# Reading a nanobody interface on a DUF721 protein

The target is a DUF721 domain-containing protein from a Rhodothermales bacterium, possibly just one domain of it: MSRFKRPSQLGSLLSDLVDDLGLAGRLDEAKVEETWKQVVGPQAGRVTRRVRMHGGTLTVYLTDATWRHALHAQRAEWRERLNDALGSEAVSEIVFR

The starting binder is a nanobody of 121 residues: QVQLVESGGGLVQAGGSLRLSCAASGFAVRVWRMEWYRQAPGKEREGELVASIRGHGTRYADSVKGRFTISRDNAKNTVYLQMNSLKPEDTAVYYCNVEYKGVFSPRTDYWGQGTQVTVSA

Backbone model:
Amino acid sequence: MSRFKRPSQLGSLLSDLVDDLGLAGRLDEAKVEETWKQVVGPQAGRVTRRVRMHGGTLTVYLTDATWRHALHAQRAEWRERLNDALGSEAVSEIVFR
Amino acid sequence: QVQLVESGGGLVQAGGSLRLSCAASGFAVRVWRMEWYRQAPGKEREGELVASIRGHGTRYADSVKGRFTISRDNAKNTVYLQMNSLKPEDTAVYYCNVEYKGVFSPRTDYWGQGTQVTVSA
């Protein structure tokens, strides 16, 4: 009777721990946030508080109302550019708050 | 500030190769359509679109298809034009271009200073 775990079992356990702590979601959001800042330019970092991804909807929290208004006005174009940069149609809608 | 700087031009014999570079600043080449244009020396004619890249898509003029390759290095924020099997008719000043729109600015074409490519027979 072996007490040693199989390599695939160890990898699965680590993945489950990350998912349980919600870390996988934050890792995805960190990549999306970095890409977002590249899409809209370096000033985006100064006014982006955080991003959240839920079911294909990206919510971008901004600290500046002028930025929020300007981005909202062209949100479809910014969504398309973000998806191009991500290499997939991962984002179906952007909401600016 | 959006800026484009071309380099890599020079004199080469027919059949040779050159790689042009377009170093960009003020925006990410990853997310914007980047294009190469060329203009024959001493001409008033409009420049010719040579190659275009956006996202994963590329497009080429028929006159260069199969010989030229556009690519980019996102980490260096640089676009390249690999030119193989060069012909004397490829002689031109090559310009890098982006039609860029910032969040608060109008859509504007930006051009580099150009780099001369001369192909001798």

Both chains are numbered sequentially, with no antibody numbering scheme. Every structure and outcome here comes from computation, not from measured binding.

The site is mostly helical. At the start, the binder's CDR1 loop lies against target Gln38, Val39, Arg81 and Ala85, while CDR2 reaches target Asp84. CDR3 covers a largely hydrophobic patch of target Thr66, Trp67, Ala70, Leu71 and Trp78, beside the charged Glu77 and Arg81.

## Polar contacts across the three loops

The mutant R54Y+F104I+R107K ranks lower than the starting design. In that design, binder Arg54 forms a salt bridge with target Asp84, Phe104 rests on target Thr66, Trp67 and Ala70, and Arg107 pairs with target Glu77. The mutant has no reliable pose, and the blame cannot be assigned to any one replacement.

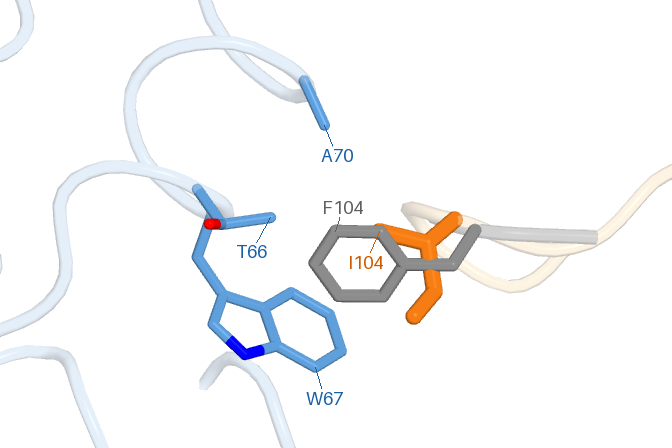
F104I beside target Thr66, Trp67 and Ala70, with the old side chain in gray, the new one in orange and target residues in blue. These views use one predicted model apiece and draw its polar contacts as dashes; the description keeps to bonds found in a majority of the models.

R30E, in CDR1, is a poorer predicted binder than the start. Arg30 hydrogen-bonds to target Gln38 and to the backbone of target Ala85, whereas glutamate keeps only the Gln38 bond. Binder Val31 also leaves Ala85. Losing this hold plausibly outweighs a new contact between binder His56 and target Gly87.

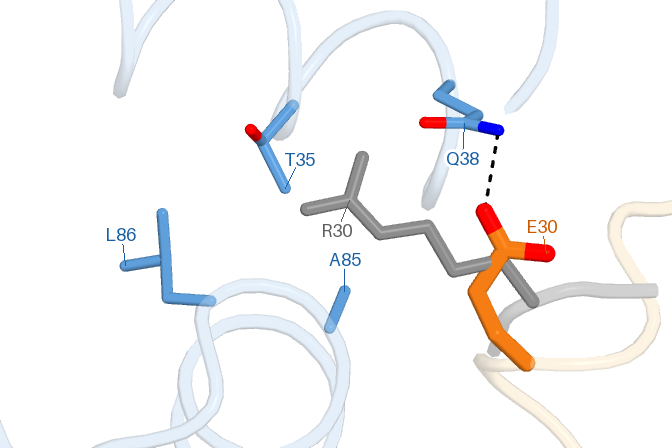
R30E with target Thr35, Gln38, Ala85 and Leu86.

With K101S, in CDR3, computed binding goes down. Lys101 only grazes target Gln74 and Trp78, yet with serine the model cannot place the binder with confidence. A long or positively charged side chain may matter more here than those light contacts suggest.

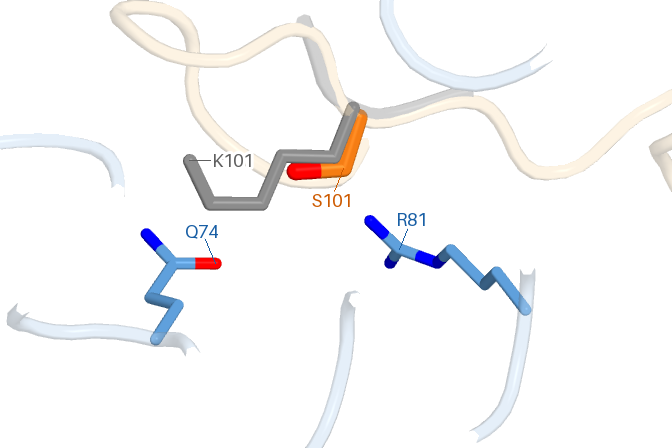
K101S with target Gln74 and Arg81.

R30N+R54N+K101R comes out ahead in the prediction and becomes the best design so far. The pose shifts. Binder Asn30 keeps the hydrogen bond to target Gln38 but not to Ala85. Asn54 trades the salt bridge with target Asp84 for a hydrogen bond and packing, and removes a positive charge near target Arg81. Arg101 lies against target Gln74, Glu77 and Trp78, forming a salt bridge with Glu77.

CDR2 also gains a backbone-to-backbone hydrogen bond from binder Gly55 to target Asp84, and binder His56 settles against target Gly87. This mutant alone cannot say which replacement matters most.

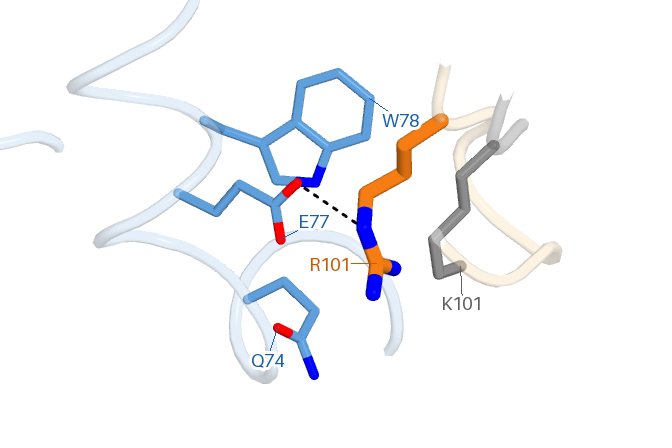
K101R with target Gln74, Glu77 and Trp78.

Adding A28E ranks higher again, and it too is carried forward. In the design it is made from, binder Ala28 has no steady contact, and the longer glutamate just brushes target Gln38. The pose moves, and binder Glu99 gains a backbone hydrogen bond to target Arg81. So light a touch at position 28 does not clearly explain the gain.

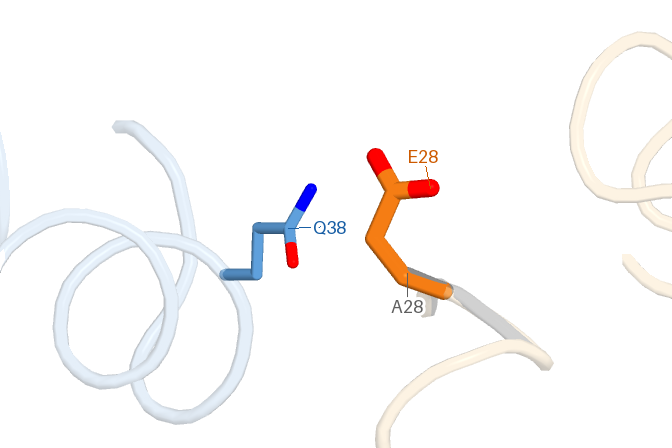
A28E near target Gln38, with the old binder laid onto the new pose.

## CDR3 and the patch around Trp67

F104K is far less likely to bind, by the model, than the best design so far. The phenylalanine ring covers target Thr66, Trp67 and Ala70, while the lysine mutant finds no dependable pose. A flexible, charged side chain is probably a poor substitute on this largely nonpolar surface.

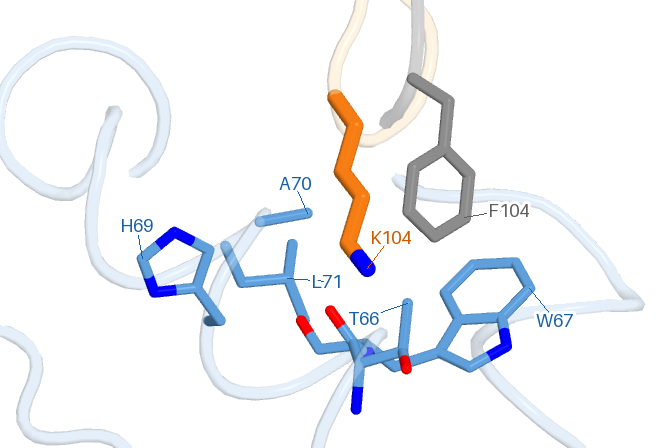
F104K with target Thr66, Trp67, His69, Ala70 and Leu71, the mutant laid onto the earlier design's pose.

F104L also falls behind in the prediction, though by less. Leucine keeps the contact with target Trp67 but gives up Thr66 and Ala70. In the shifted pose, binder Val103 reaches target Val40 and binder His56 meets target Asp84, while the Glu99 bond is lost. Hydrophobicity alone seems insufficient, and the breadth of the ring probably counts. Phe104 stays.

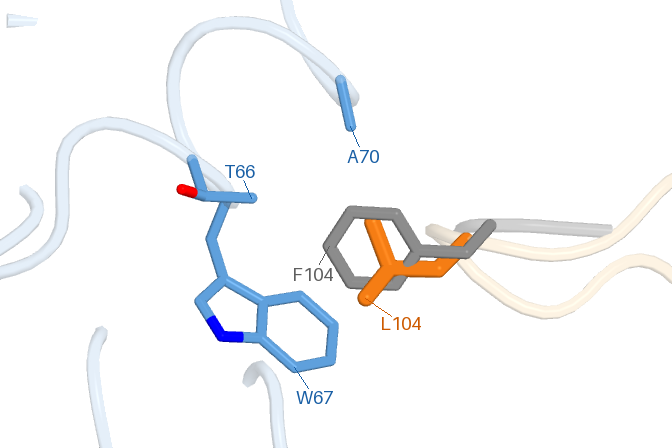
F104L with target Thr66, Trp67 and Ala70.

## The framework and the polar rim

E48R ranks about the same and is not kept. Neither glutamate nor arginine at this framework position makes steady contact with the target, which may be why the charge reversal is tolerated. The pose shifts and binder Glu99 loses its bond to target Arg81, suggesting that this bond is dispensable.

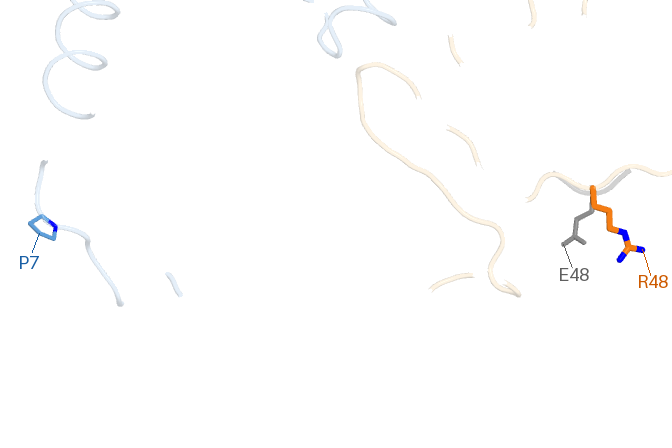
E48R with target Pro7.

R101K leaves computed binding essentially unchanged, so Arg101 remains. Arginine lies on target Gln74 and Trp78 and forms the salt bridge with Glu77. Lysine instead hydrogen-bonds to Gln74 and rests on Glu77 and Trp78, and the binder's Glu99 bond again disappears. Either long, basic residue appears to serve, so K101R is unlikely to account by itself for the earlier gain.

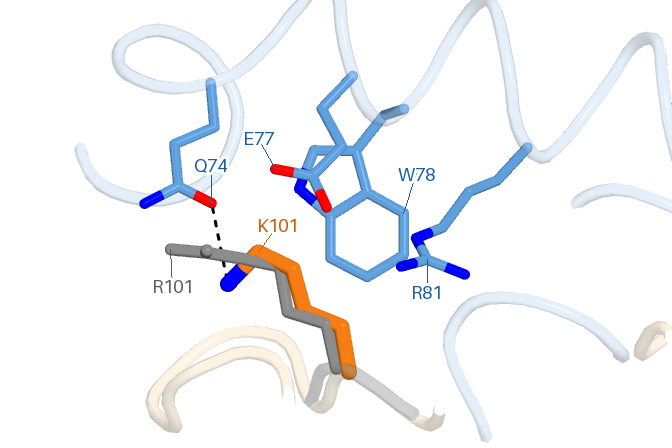
R101K with target Gln74, Glu77, Trp78 and Arg81.

## CDR1 at Gln38

N30Y ranks lower than the best design so far. Asparagine hydrogen-bonds to target Gln38, whereas tyrosine merely leans on it. Binder His56 gains a hydrogen bond and packing with target Asp84, but binder Arg33 comes near the like-charged target Arg81, and the Glu99 bond goes. The amide of Gln38 seems better served by a hydrogen bond than by a ring.

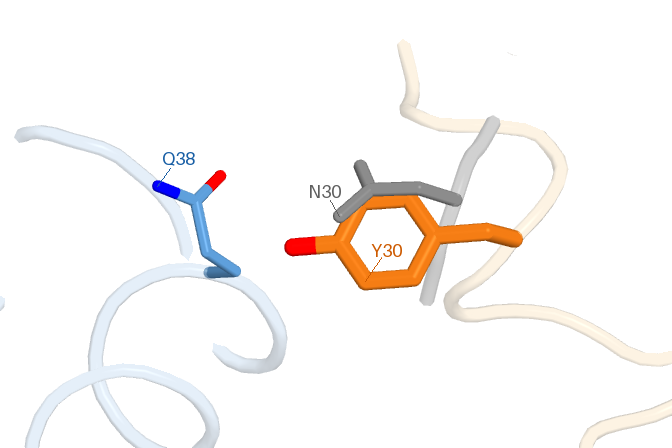
N30Y with target Gln38.

N30E is a better predicted binder and becomes the best design so far. Glutamate preserves the hydrogen bond to target Gln38, and binder Glu28 now forms one too, which plausibly explains the gain. Glu30 ranked lower when it replaced arginine in the starting design. Both the residue it displaces and its surroundings differ now, a reminder that a replacement is judged in context.

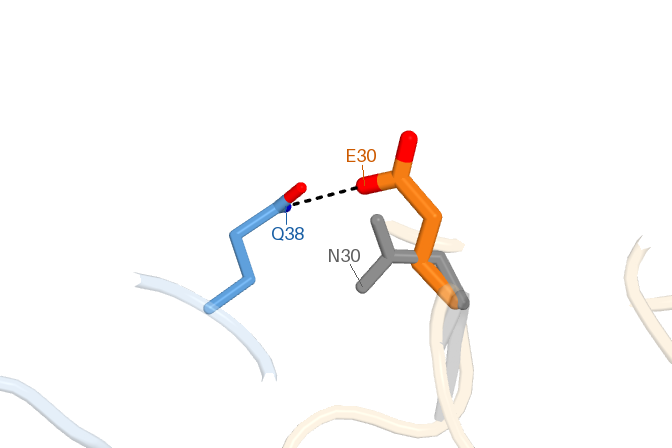
N30E with target Gln38.

## CDR2 at Asp84 and CDR3 at Leu71

Computed binding drops with N54Y. Like asparagine, tyrosine hydrogen-bonds to target Asp84 and packs against it. The difference is next door: binder Gly55 loses its backbone bond to Asp84, and His56 loses both its packing on target Gly87 and a hydrogen bond to that residue's backbone. The larger side chain may hold the loop away from the target.

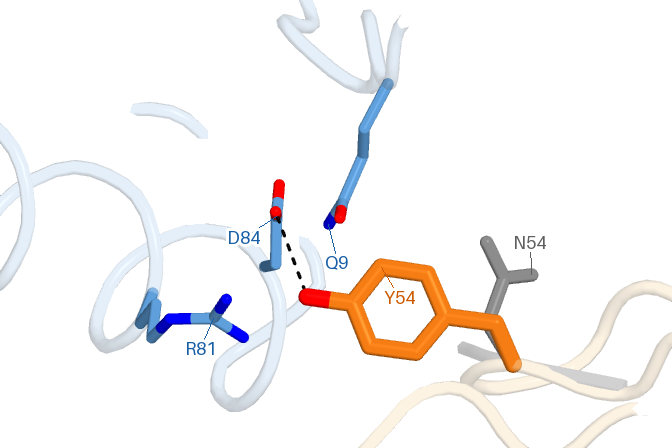
N54Y with target Gln9, Arg81 and Asp84, the old binder laid onto the new pose.

V103M comes out far behind in the prediction. The binder's valine nestles against target Trp67, Leu71 and Trp78, and no trustworthy pose emerges with methionine. Since both are hydrophobic, the likely problem is shape, with a longer chain fitting poorly where a compact, branched one sits.

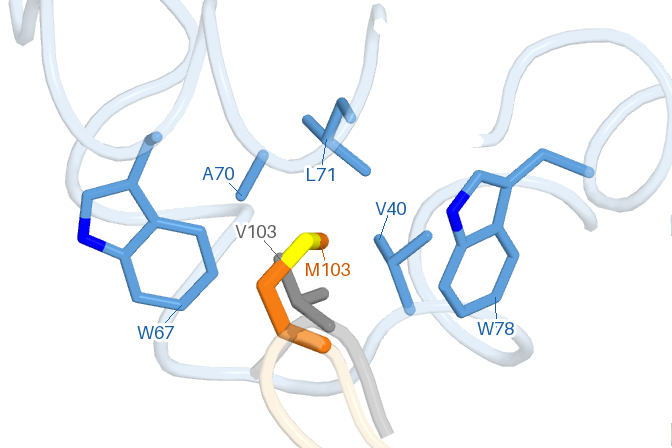
V103M with target Val40, Trp67, Ala70, Leu71 and Trp78, the mutant laid onto the earlier design's pose.

N54R, a return to the starting residue, is a much poorer predicted binder. Arginine restores the salt bridge with target Asp84 in place of asparagine's hydrogen bond. However, the pose shifts, and binder Gly55 and His56 lose the same contacts as with tyrosine. Together these mutants suggest that a short side chain lets CDR2 lie close, and that this is worth more than the salt bridge.

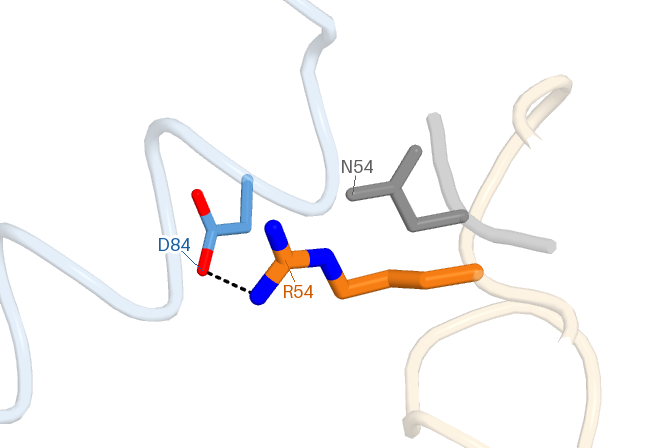
N54R with target Asp84.

## Across the loops and along CDR3

E30R+F104G+R107P ranks far lower than the best design so far. It replaces the binder's Glu30 at target Gln38, its ring on the Trp67 patch and its Arg107 salt bridge to target Glu77. The predicted pose is too uncertain to read. Glycine and proline could also change the shape of CDR3, but the effects cannot be separated.

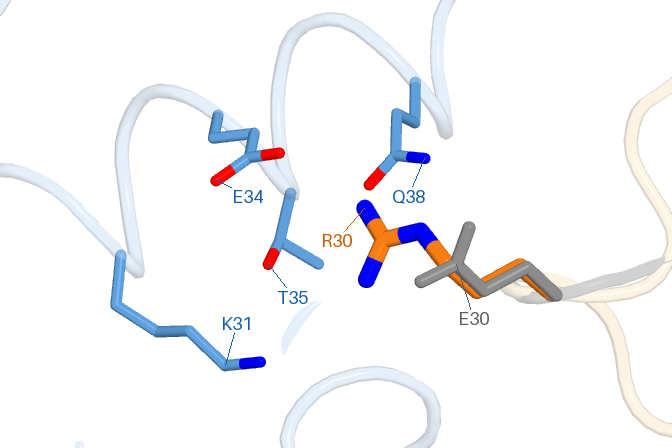
E30R with target Lys31, Glu34, Thr35 and Gln38, the mutant laid onto the earlier design's pose.

For N54H+G102Y+F104Y, computed binding falls sharply. Histidine replaces the asparagine at target Asp84, tyrosine replaces a glycine that skims target Trp78, and the ring on the Trp67 patch gains a hydroxyl. No pose is convincing. Crowding is plausible, since each replacement adds bulk, but none is tested alone.

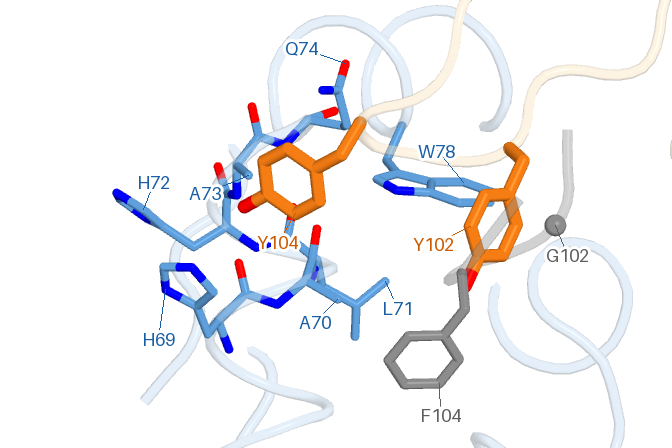
F104Y and G102Y with target His69, Ala70, Leu71, His72, Ala73, Gln74 and Trp78, the mutant laid onto the earlier design's pose.

By the model, V31M+N54H+R101V is much less likely to bind. Binder Val31 had been resting on target Gln38, Val39 and Ala85, Asn54 bonding to Asp84, and Arg101 pairing with Glu77. The mutant has no reliable pose. The result fits the earlier ones for larger residues at 54 and a short one at 101, without isolating a cause.

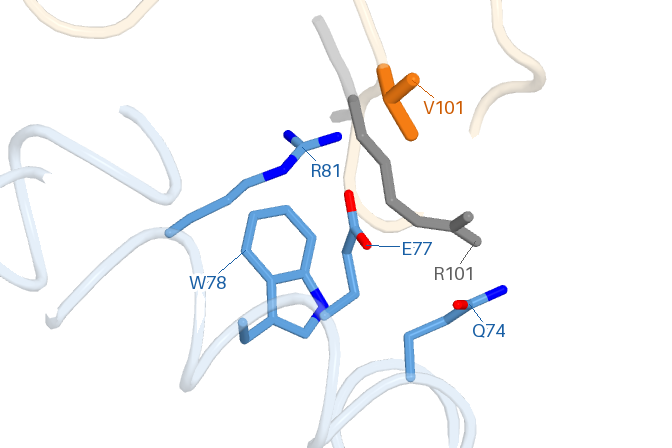
R101V with target Gln74, Glu77, Trp78 and Arg81.

R107H ranks lower and is not kept. Binder Arg107 forms a salt bridge with target Glu77, despite sitting near the positive target Arg81. Histidine, shorter and mostly neutral, only grazes both, and the pose shifts. The salt bridge appears to be worth the nearby repulsion.

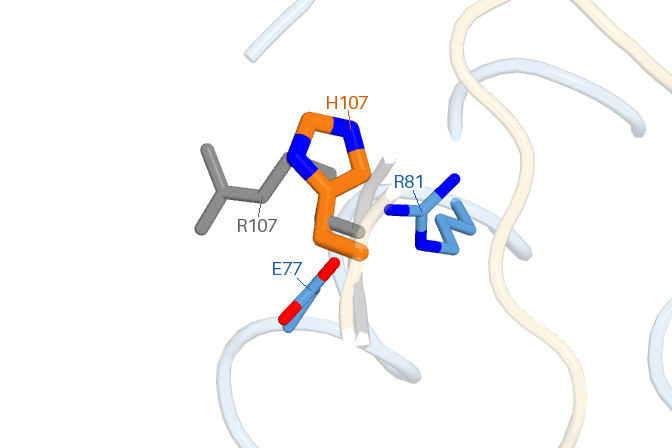
R107H with target Glu77 and Arg81.

## What this target wants

The best design overall carries A28E+R30E+R54N+K101R and ranks far higher than the start, with a confidently predicted interface: QVQLVESGGGLVQAGGSLRLSCAASGFEVEVWRMEWYRQAPGKEREGELVASINGHGTRYADSVKGRFTISRDNAKNTVYLQMNSLKPEDTAVYYCNVEYRGVFSPRTDYWGQGTQVTVSA

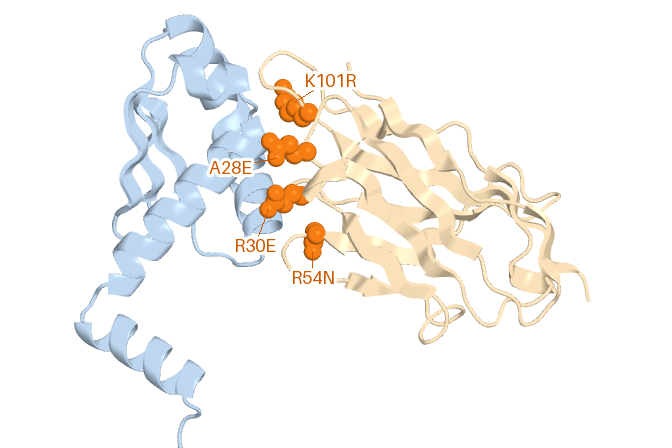
The whole final complex, with the target in pale blue, the binder in pale orange and the side chains that differ from the start as orange spheres.

The predictions favor a closely fitted hydrophobic center in CDR3: compact Val103 against target Trp67, Leu71 and Trp78, and aromatic Phe104 across target Thr66, Trp67 and Ala70. Beside it, they favor long, basic side chains near target Glu77, with arginine or lysine at binder position 101 and arginine at 107.

In CDR2, the model prefers short, polar Asn54 at target Asp84, apparently because it lets binder Gly55 and His56 reach the target backbone. In CDR1, it prefers Glu28 and Glu30 together, hydrogen-bonding to target Gln38. Binder Val31 and Trp32 supply further packing, though neither is tested alone.

The predictions argue against lysine or leucine at binder position 104, methionine at 103, serine at 101, histidine at 107, tyrosine at 30 and large side chains at 54, even one that offers a salt bridge.